The target is a TonB family protein from Betaproteobacteria, possibly a single domain of it.

Target sequence: MLPAKAASGRLEPVTREAPMFPRDALAQGIDRGTVRARLSIDASGKVTDVEILEAQPRRVFDRAVRSALGRWTYPPGEASRTTVVEVAFQRD

Starting nanobody, numbered sequentially along the chain: QVQLQESGGGLVQAGESLRLSCAASGGTSSIKTMGWFRQAPGKEREFVASIYLSRGVSYAMDFVKGRFTISRDNSKNTLYLQMNSLKPEDTAVYYCAAETPAYFHLSSKSVDYWGQGTQVTVSS

Computed backbone of the complex, before any changes:
Amino acid sequence: MLPAKAASGRLEPVTREAPMFPRDALAQGIDRGTVRARLSIDASGKVTDVEILEAQPRRVFDRAVRSALGRWTYPPGEASRTTVVEVAFQRD
Amino acid sequence: QVQLQESGGGLVQAGESLRLSCAASGGTSSIKTMGWFRQAPGKEREFVASIYLSRGVSYAMDFVKGRFTISRDNSKNTLYLQMNSLKPEDTAVYYCAAETPAYFHLSSKSVDYWGQGTQVTVSS
């Protein structure tokens, strides 16, 4: 509908905690993974839902992503905003 | 202080790839997060991807959906952005960004150090 006007900017979080690398993954020798998640953001800028869209490996990094990204905040604005974030985890 | 120097931009055809580099120098031991932003003509600077340096965590925005991969070479203090399957809508100036000392986040309002930018132009 409004491709050019809607692309004037992206949501930038005000606070954005890093996910923690899960202790269980370290114990299993898992040193990397990716999670793609959709965030639902209310008018006040609070993240109200974190939906896991893809995860590799499955069910290893999901909780870390939900826990951290669920505490993110965004600027106040329209109700019912969403954004998609991909998080890659890698240990040295 | 910390200096960031981007390279690797240029003119390419749609569907091609580019790899951007960002060399960090100066007091880089205090840098916790590095990343990439871009600014298309007439638009605000927008987040592309970042790496959180102490935990090996990175992320990217959905509009690039697996086409861009951020990475770093710790031995050279160099950040990369591999951009595949480029589209005309990716045309922008790409900026390297770093944050020291910082809360974990990259926002255009909280970045401590910016590079000068490198132009990427994707022709159809």

All structures and effects described here come from computational prediction and assessment of the interface, not from measurement.

The first mutant has isoleucine in place of Tyr59 in CDR2 and glutamate in place of Ser108 in CDR3. The tyrosine has no stable target contact, while the serine hydrogen-bonds to the target's Glu12. Predicted binding is improved, and this mutant becomes the running best. Ile59 packs against the target's Trp72, Val85 and Val87, a hydrophobic patch that plausibly suits a branched aliphatic side chain. Glu108 keeps a backbone hydrogen bond to Glu12 and forms a salt bridge with the target's Arg10, although it also brings its negative charge near that of Glu12.

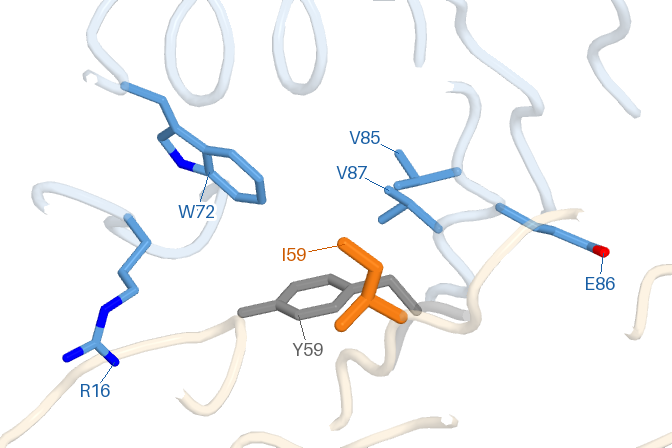
Isoleucine in place of Tyr59 near target Trp72, Val85 and Val87, with the old side chain gray, the new one orange and target residues blue. The close-ups each come from a single predicted structure, whose polar contacts are dashed; the discussion ignores those that don't recur across predictions.

The next mutant restores tyrosine in place of Ile59, on that patch, and puts asparagine in place of CDR3's Ser110, which hydrogen-bonds to the target's Arg16. It ranks far lower, and no reliable binding mode emerges. Losing the isoleucine's packing is a likely cost, but the starting design accommodates Tyr59, so the asparagine may contribute too.

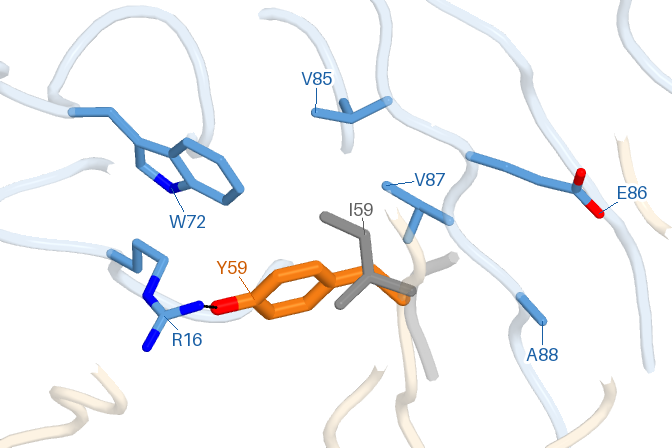
Tyrosine in place of Ile59, with target Trp72, Val85 and Val87.

Within CDR3, lysine in place of Phe104 is paired with threonine in place of Leu106. Phe104 makes a backbone hydrogen bond with the target's Arg16 and lies against Ala18, Pro19, Trp72 and Val87, whereas Leu106 only grazes Arg16. Predicted binding is greatly reduced, and the nanobody cannot be placed with confidence. A positive charge in a largely nonpolar site beside an arginine is the likelier cause.

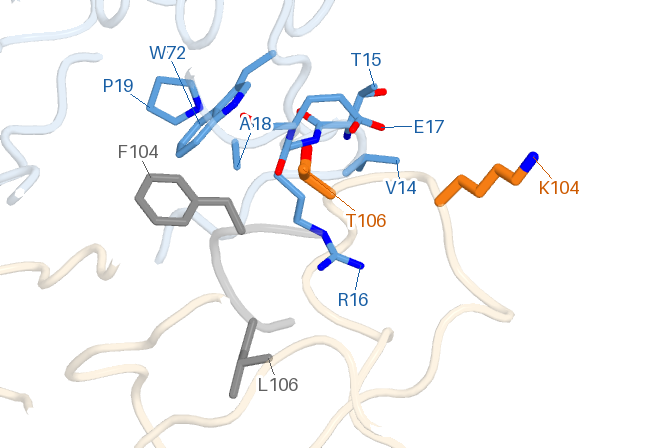
Lysine in place of Phe104 and threonine in place of Leu106, overlaid on the earlier pose with target Arg16, Ala18, Pro19 and Trp72.

Another CDR3 mutant carries aspartate in place of Tyr103, which rests on the target's Arg16, and tyrosine in place of Ser107, a hydrogen-bond partner of the target's Glu12. The pair is predicted to weaken binding. Asp103 finds no lasting contact, and Tyr107 merely brushes Glu12, Val14 and Arg16. The binder's Glu99 also loses its salt bridge to Arg16, suggesting that the loop sits less well around the arginine.

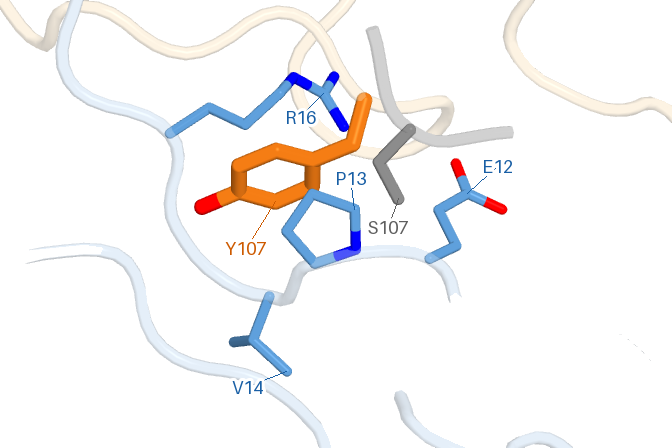
Tyrosine in place of Ser107, with target Glu12, Pro13, Val14 and Arg16.

Three conservative substitutions follow: isoleucine in place of Leu53 in CDR2, phenylalanine in place of Tyr103 and isoleucine in place of Leu106. Leu53 has no steady partner, Tyr103 packs against the target's Arg16, and Leu106 skims it. The mutant ranks lower. Only Ile106 touches the target, and lightly, while the binder's Glu44 and Glu99 lose their salt bridges to Arg10 and Arg16. Small changes of shape may have unsettled the loops, but no single substitution can be blamed.

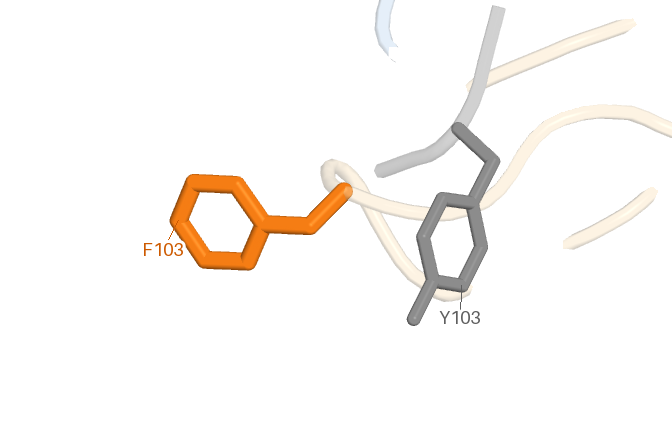
Phenylalanine in place of Tyr103, with the old binder overlaid on the new pose and no target residue near enough to draw.

Tryptophan in place of His105 alters a CDR3 residue that packs against the target's Pro13, Arg16 and Trp72 and hydrogen-bonds to Arg16 through its backbone. Predicted binding is reduced. The tryptophan keeps these contacts, and a salt bridge to the target's Asp92 appears elsewhere, but framework residues Glu44, Met61 and Asp62 lose contacts with the target's Arg10, Val85 and Val84, respectively. The larger ring may push the framework slightly away.

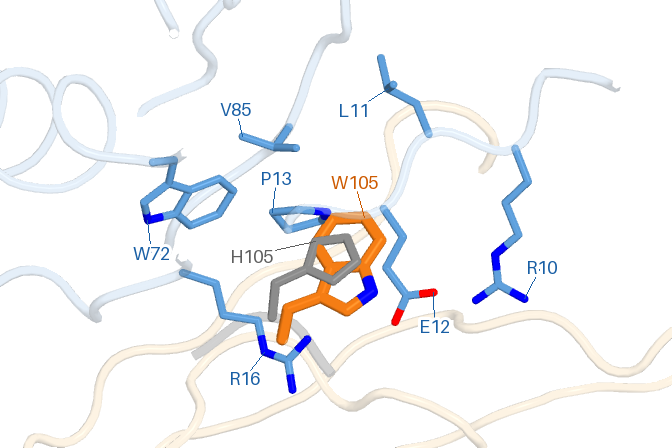
Tryptophan in place of His105, with target Pro13, Arg16 and Trp72.

Alanine in place of Glu108 removes the side chain that pairs with the target's Arg10 and lies near its Glu12. Predicted binding is essentially unchanged, and the running best keeps glutamate. Ala108 retains the backbone hydrogen bond to Glu12. The lost attraction and the relieved repulsion may cancel, which points to Ile59 as the likelier source of the first mutant's gain.

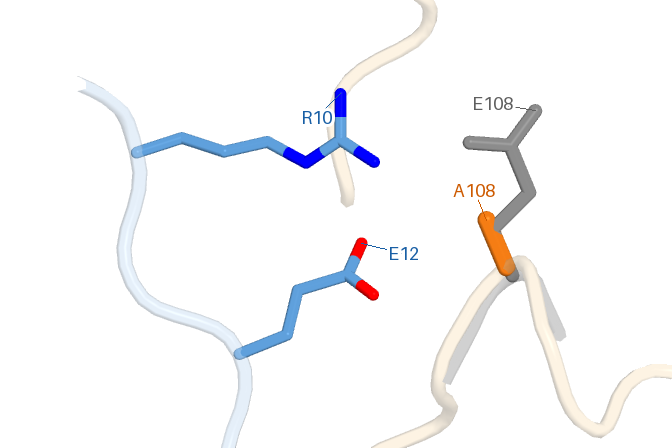
Alanine in place of Glu108, with target Arg10 and Glu12.

The next mutant combines glutamate in place of Tyr103, glutamine in place of His105 and tryptophan in place of Leu106. All three original residues touch the target's Arg16, the leucine only faintly, and His105 also meets Pro13 and Trp72. It ranks much lower and yields no dependable pose. Exchanging two rings for flexible polar chains probably removes packing surface, though the bulky tryptophan could also interfere.

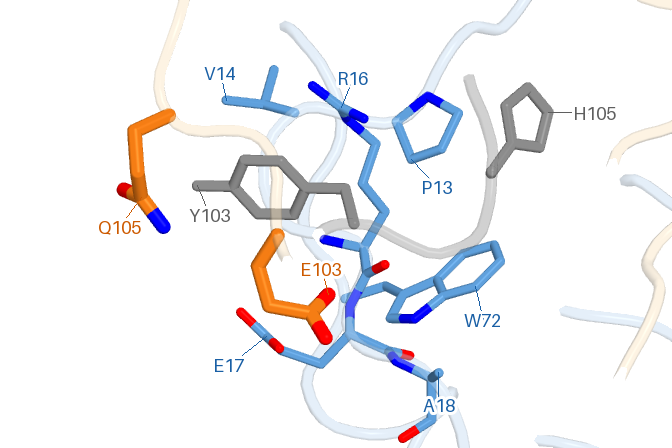
Glutamine in place of His105 and glutamate in place of Tyr103, overlaid on the earlier pose with target Pro13, Arg16 and Trp72.

Leucine in place of Phe104 changes only the residue lying against the target's Ala18, Pro19, Trp72 and Val87. Predicted binding is greatly improved, and this mutant becomes the running best. Leu104 preserves the backbone hydrogen bond with Arg16 and the packing on Ala18 and Trp72, but no longer reaches Pro19 or Val87. The contacts alone do not explain the gain; a smaller hydrophobic side chain may fit with less strain.

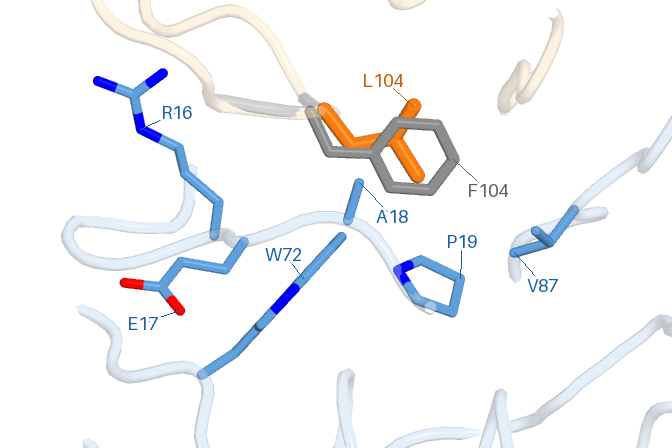
Leucine in place of Phe104, with target Arg16, Ala18, Pro19, Trp72 and Val87.

In CDR2, tyrosine in place of Gly56 adds a side chain where the binder's backbone hydrogen-bonds to that of the target's Gln90. This substitution is predicted to weaken binding. The hydrogen bond survives and the ring packs against the target's Arg91, so the contacts give no clear reason. In this sequence, the loop may benefit from glycine's conformational freedom.

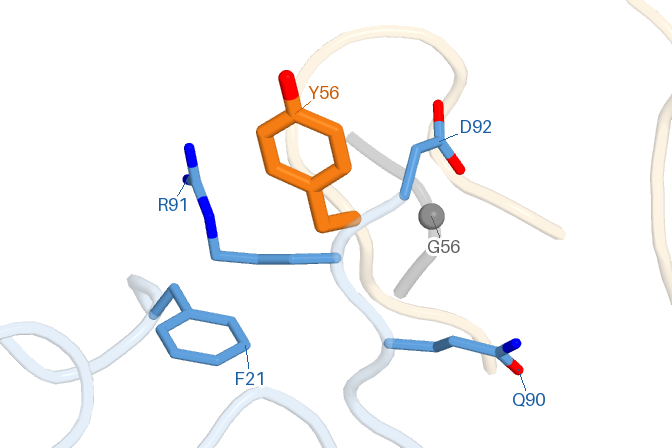
Tyrosine in place of Gly56, with target Gln90, Arg91 and Asp92.

Serine in place of Ile59, valine in place of Leu106 and aspartate in place of Glu108 shorten three side chains. The originals respectively cover the target's hydrophobic patch, graze its Arg16, and engage its Arg10 and Glu12. Predicted binding falls sharply, with no convincing pose. Since position 108 tolerates alanine and Leu106 makes little contact, the small polar serine on the patch is the main suspect.

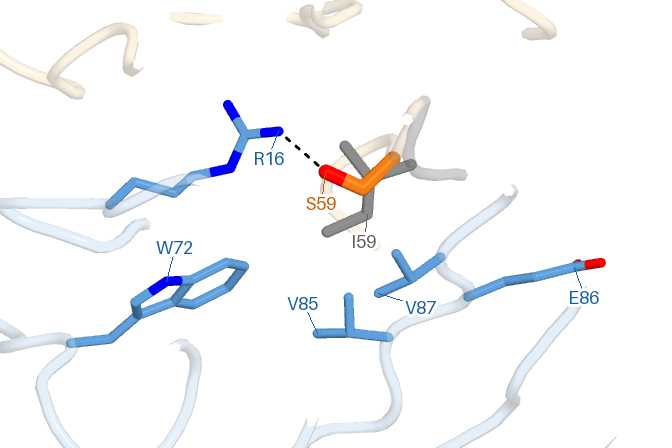
Serine in place of Ile59, with target Trp72, Val85 and Val87.

Another mutant has valine in place of Ile59, serine in place of Leu104 and serine in place of Glu108. Both Ile59 and Leu104 pack against the target's Trp72, and Glu108 pairs with its Arg10. The mutant ranks far lower. The pose shifts, taking Val59 to the target's Pro19 and Phe89 and leaving Ser104 in only glancing contact, while Ser108 keeps the backbone bond to Glu12. Shrinking both hydrophobic residues probably removes what holds the nanobody over Trp72.

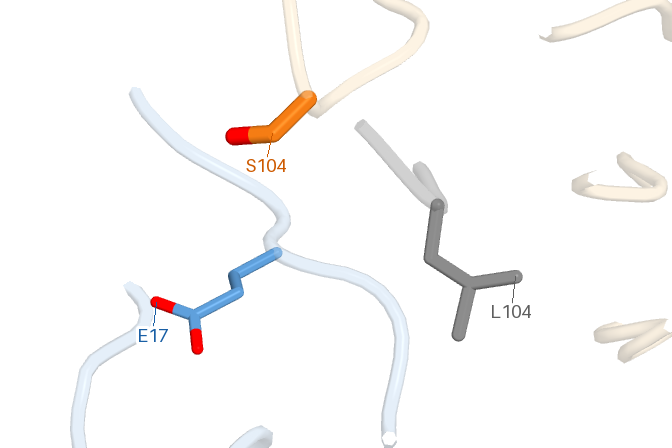
Serine in place of Leu104, with the old binder overlaid on the new pose near target Glu17.

Glycine in place of Val57 and alanine in place of Ser58, both in CDR2, accompany glycine in place of Leu106. Val57 packs against the target's Pro19 and Phe89, Ser58 pairs backbones with its Ala88, and Leu106 lightly touches its Arg16. Predicted binding is much reduced, and the placement of the nanobody becomes uncertain. Removing the valine's nonpolar surface is a plausible cause, and the glycines may loosen both loops.

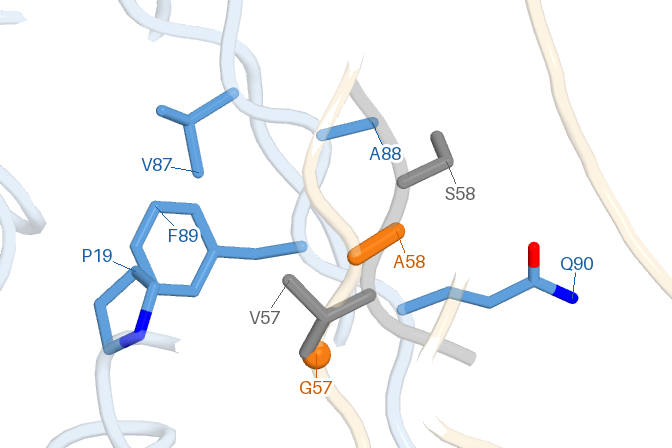
Glycine in place of Val57 and alanine in place of Ser58, with target Pro19, Ala88 and Phe89.

Phenylalanine in place of Tyr103 now appears alone, at a position that packs against the target's Arg16 and Glu17. It ranks about level with the running best, which retains tyrosine. Phe103 makes the same contacts, suggesting that the hydroxyl is dispensable. The earlier loss involving Phe103 may therefore stem from the accompanying isoleucines, although that mutant also still had Phe104.

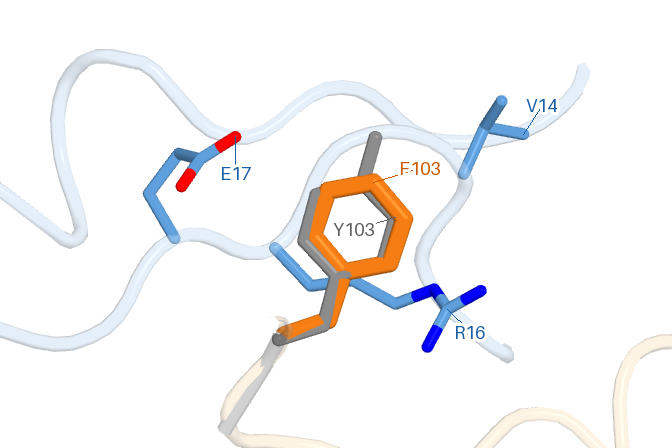
Phenylalanine in place of Tyr103, with target Arg16 and Glu17.

The following mutant has tyrosine in place of Ser58, glutamine in place of Tyr103 and aspartate in place of Leu104. Ser58 bonds to the backbone of the target's Ala88, Tyr103 rests on Arg16 and Glu17, and Leu104 on Ala18 and Trp72. Together the substitutions are predicted to weaken binding greatly. In a shifted pose, Tyr58 keeps the backbone bond and packs on Ala88 and Gln90, but Gln103 and Asp104 make no stable contact. These polar side chains probably prefer water to this surface.

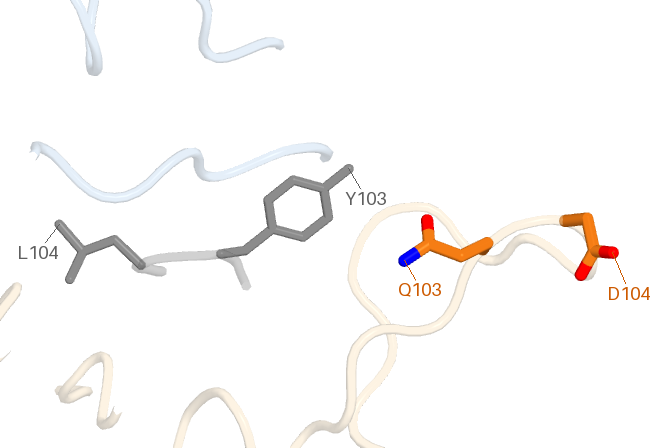
Aspartate in place of Leu104 and glutamine in place of Tyr103, with the old binder overlaid on the new pose and no target residue within drawing range.

Glutamate in place of Ser58 and valine in place of Ile59 alter neighbors that respectively bond to the target's Ala88 and cover its hydrophobic patch. The mutant ranks far lower, without a trustworthy pose. Valine may be too short for the patch, and the glutamate may be repelled by the target's nearby Glu86; these effects cannot be separated.

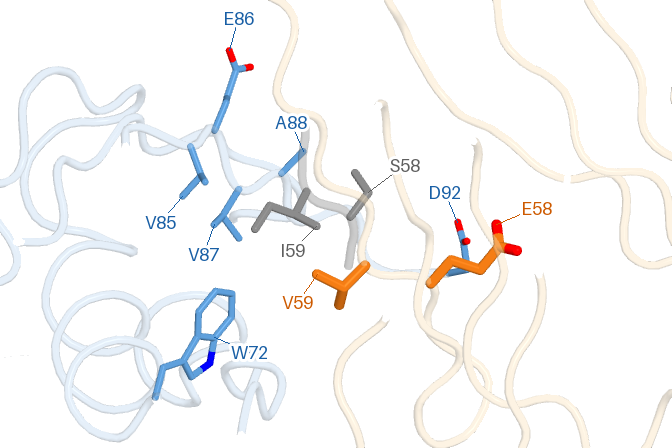
Valine in place of Ile59 and glutamate in place of Ser58, overlaid on the earlier pose with target Trp72, Val85, Glu86 and Ala88.

Isoleucine in place of Gly56 and isoleucine in place of Val57 come with asparagine in place of Tyr103. The originals respectively bond to the target's Gln90, pack on its Pro19 and Phe89, and rest on its Arg16 and Glu17. Predicted binding is strongly reduced. Most contacts persist: Ile56 adds packing on Gln90 and Asp92, and Asn103 loses only Glu17. They scarcely explain so large a drop, which might reflect backbone strain from the branched residue at 56 or loss of the ring at 103.

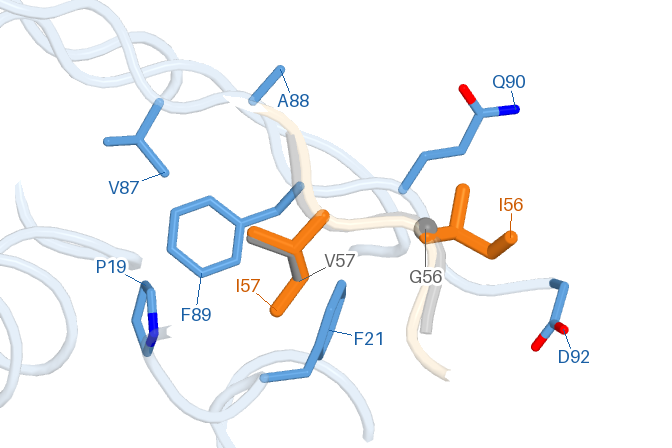
Isoleucine in place of both Val57 and Gly56, with target Pro19, Phe89, Gln90 and Asp92.

Tyrosine in place of Gly56 returns alongside asparagine in place of Tyr52 in CDR2 and glycine in place of Ala102 in CDR3. Gly56 bonds to the target's Gln90, Tyr52 packs against its Ala18, and Ala102 has no steady contact. Predicted binding is improved, and all three enter the running best. Asn52 stays on Ala18, where the binder's Arg55 now also packs; Tyr56 again meets Arg91, and Gly102 grazes Glu17. Because Tyr56 alone ranks lower, the gain appears to require one or both companions, which may give the loops room to settle.

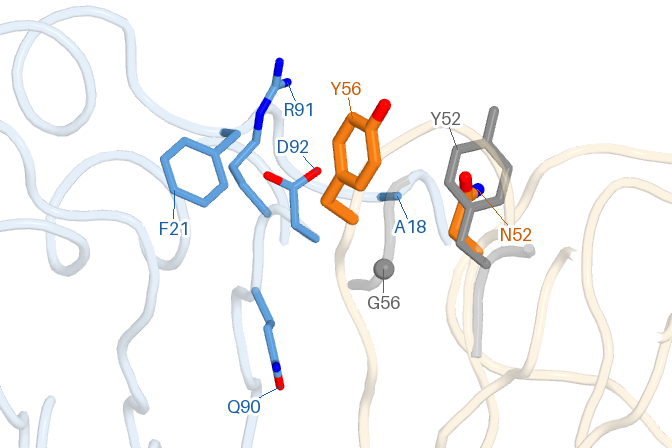
Tyrosine in place of Gly56 and asparagine in place of Tyr52, with target Ala18, Gln90 and Arg91.

This mutant is the best overall and ranks far above the starting nanobody, with a confidently predicted interface. It carries Asn52, Tyr56, Ile59, Gly102, Leu104 and Glu108.

Final sequence: QVQLQESGGGLVQAGESLRLSCAASGGTSSIKTMGWFRQAPGKEREFVASINLSRYVSIAMDFVKGRFTISRDNSKNTLYLQMNSLKPEDTAVYYCAAETPGYLHLSEKSVDYWGQGTQVTVSS

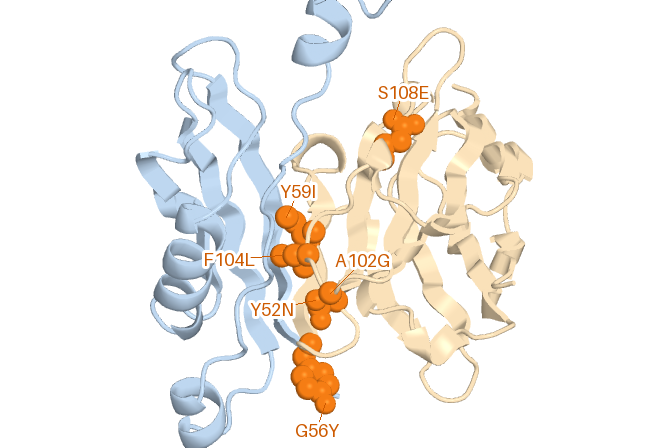
The whole final complex, with the target pale blue, the binder pale orange and side chains that differ from the start as orange spheres.

The predictions favor a binder that pairs its backbone with the target's strand from Val84 to Gln90, here through residues 56, 58, 60 and 62, and covers the neighboring nonpolar surface with medium-sized aliphatic side chains. Leucine at binder position 104, against Ala18 and Trp72, has the clearest support. Isoleucine at 59 appears to suit Trp72, Val85 and Val87, and valine at 57 covers Pro19 and Phe89.

Around the target's Arg16, the favored binder keeps an aromatic ring at 103, histidine in preference to tryptophan at 105, Glu99 for a salt bridge, and serines at 107 and 110 for hydrogen bonds to Glu12 and Arg16. Position 108 accepts either glutamate or alanine, while tyrosine at 56 is favored only together with Asn52 and Gly102. The predictions argue against smaller residues at 57 and 59 and against strongly polar or charged ones at 103 and 104, although that evidence comes from combined substitutions. Extra bulk or additional contacts alone do not ensure stronger predicted binding.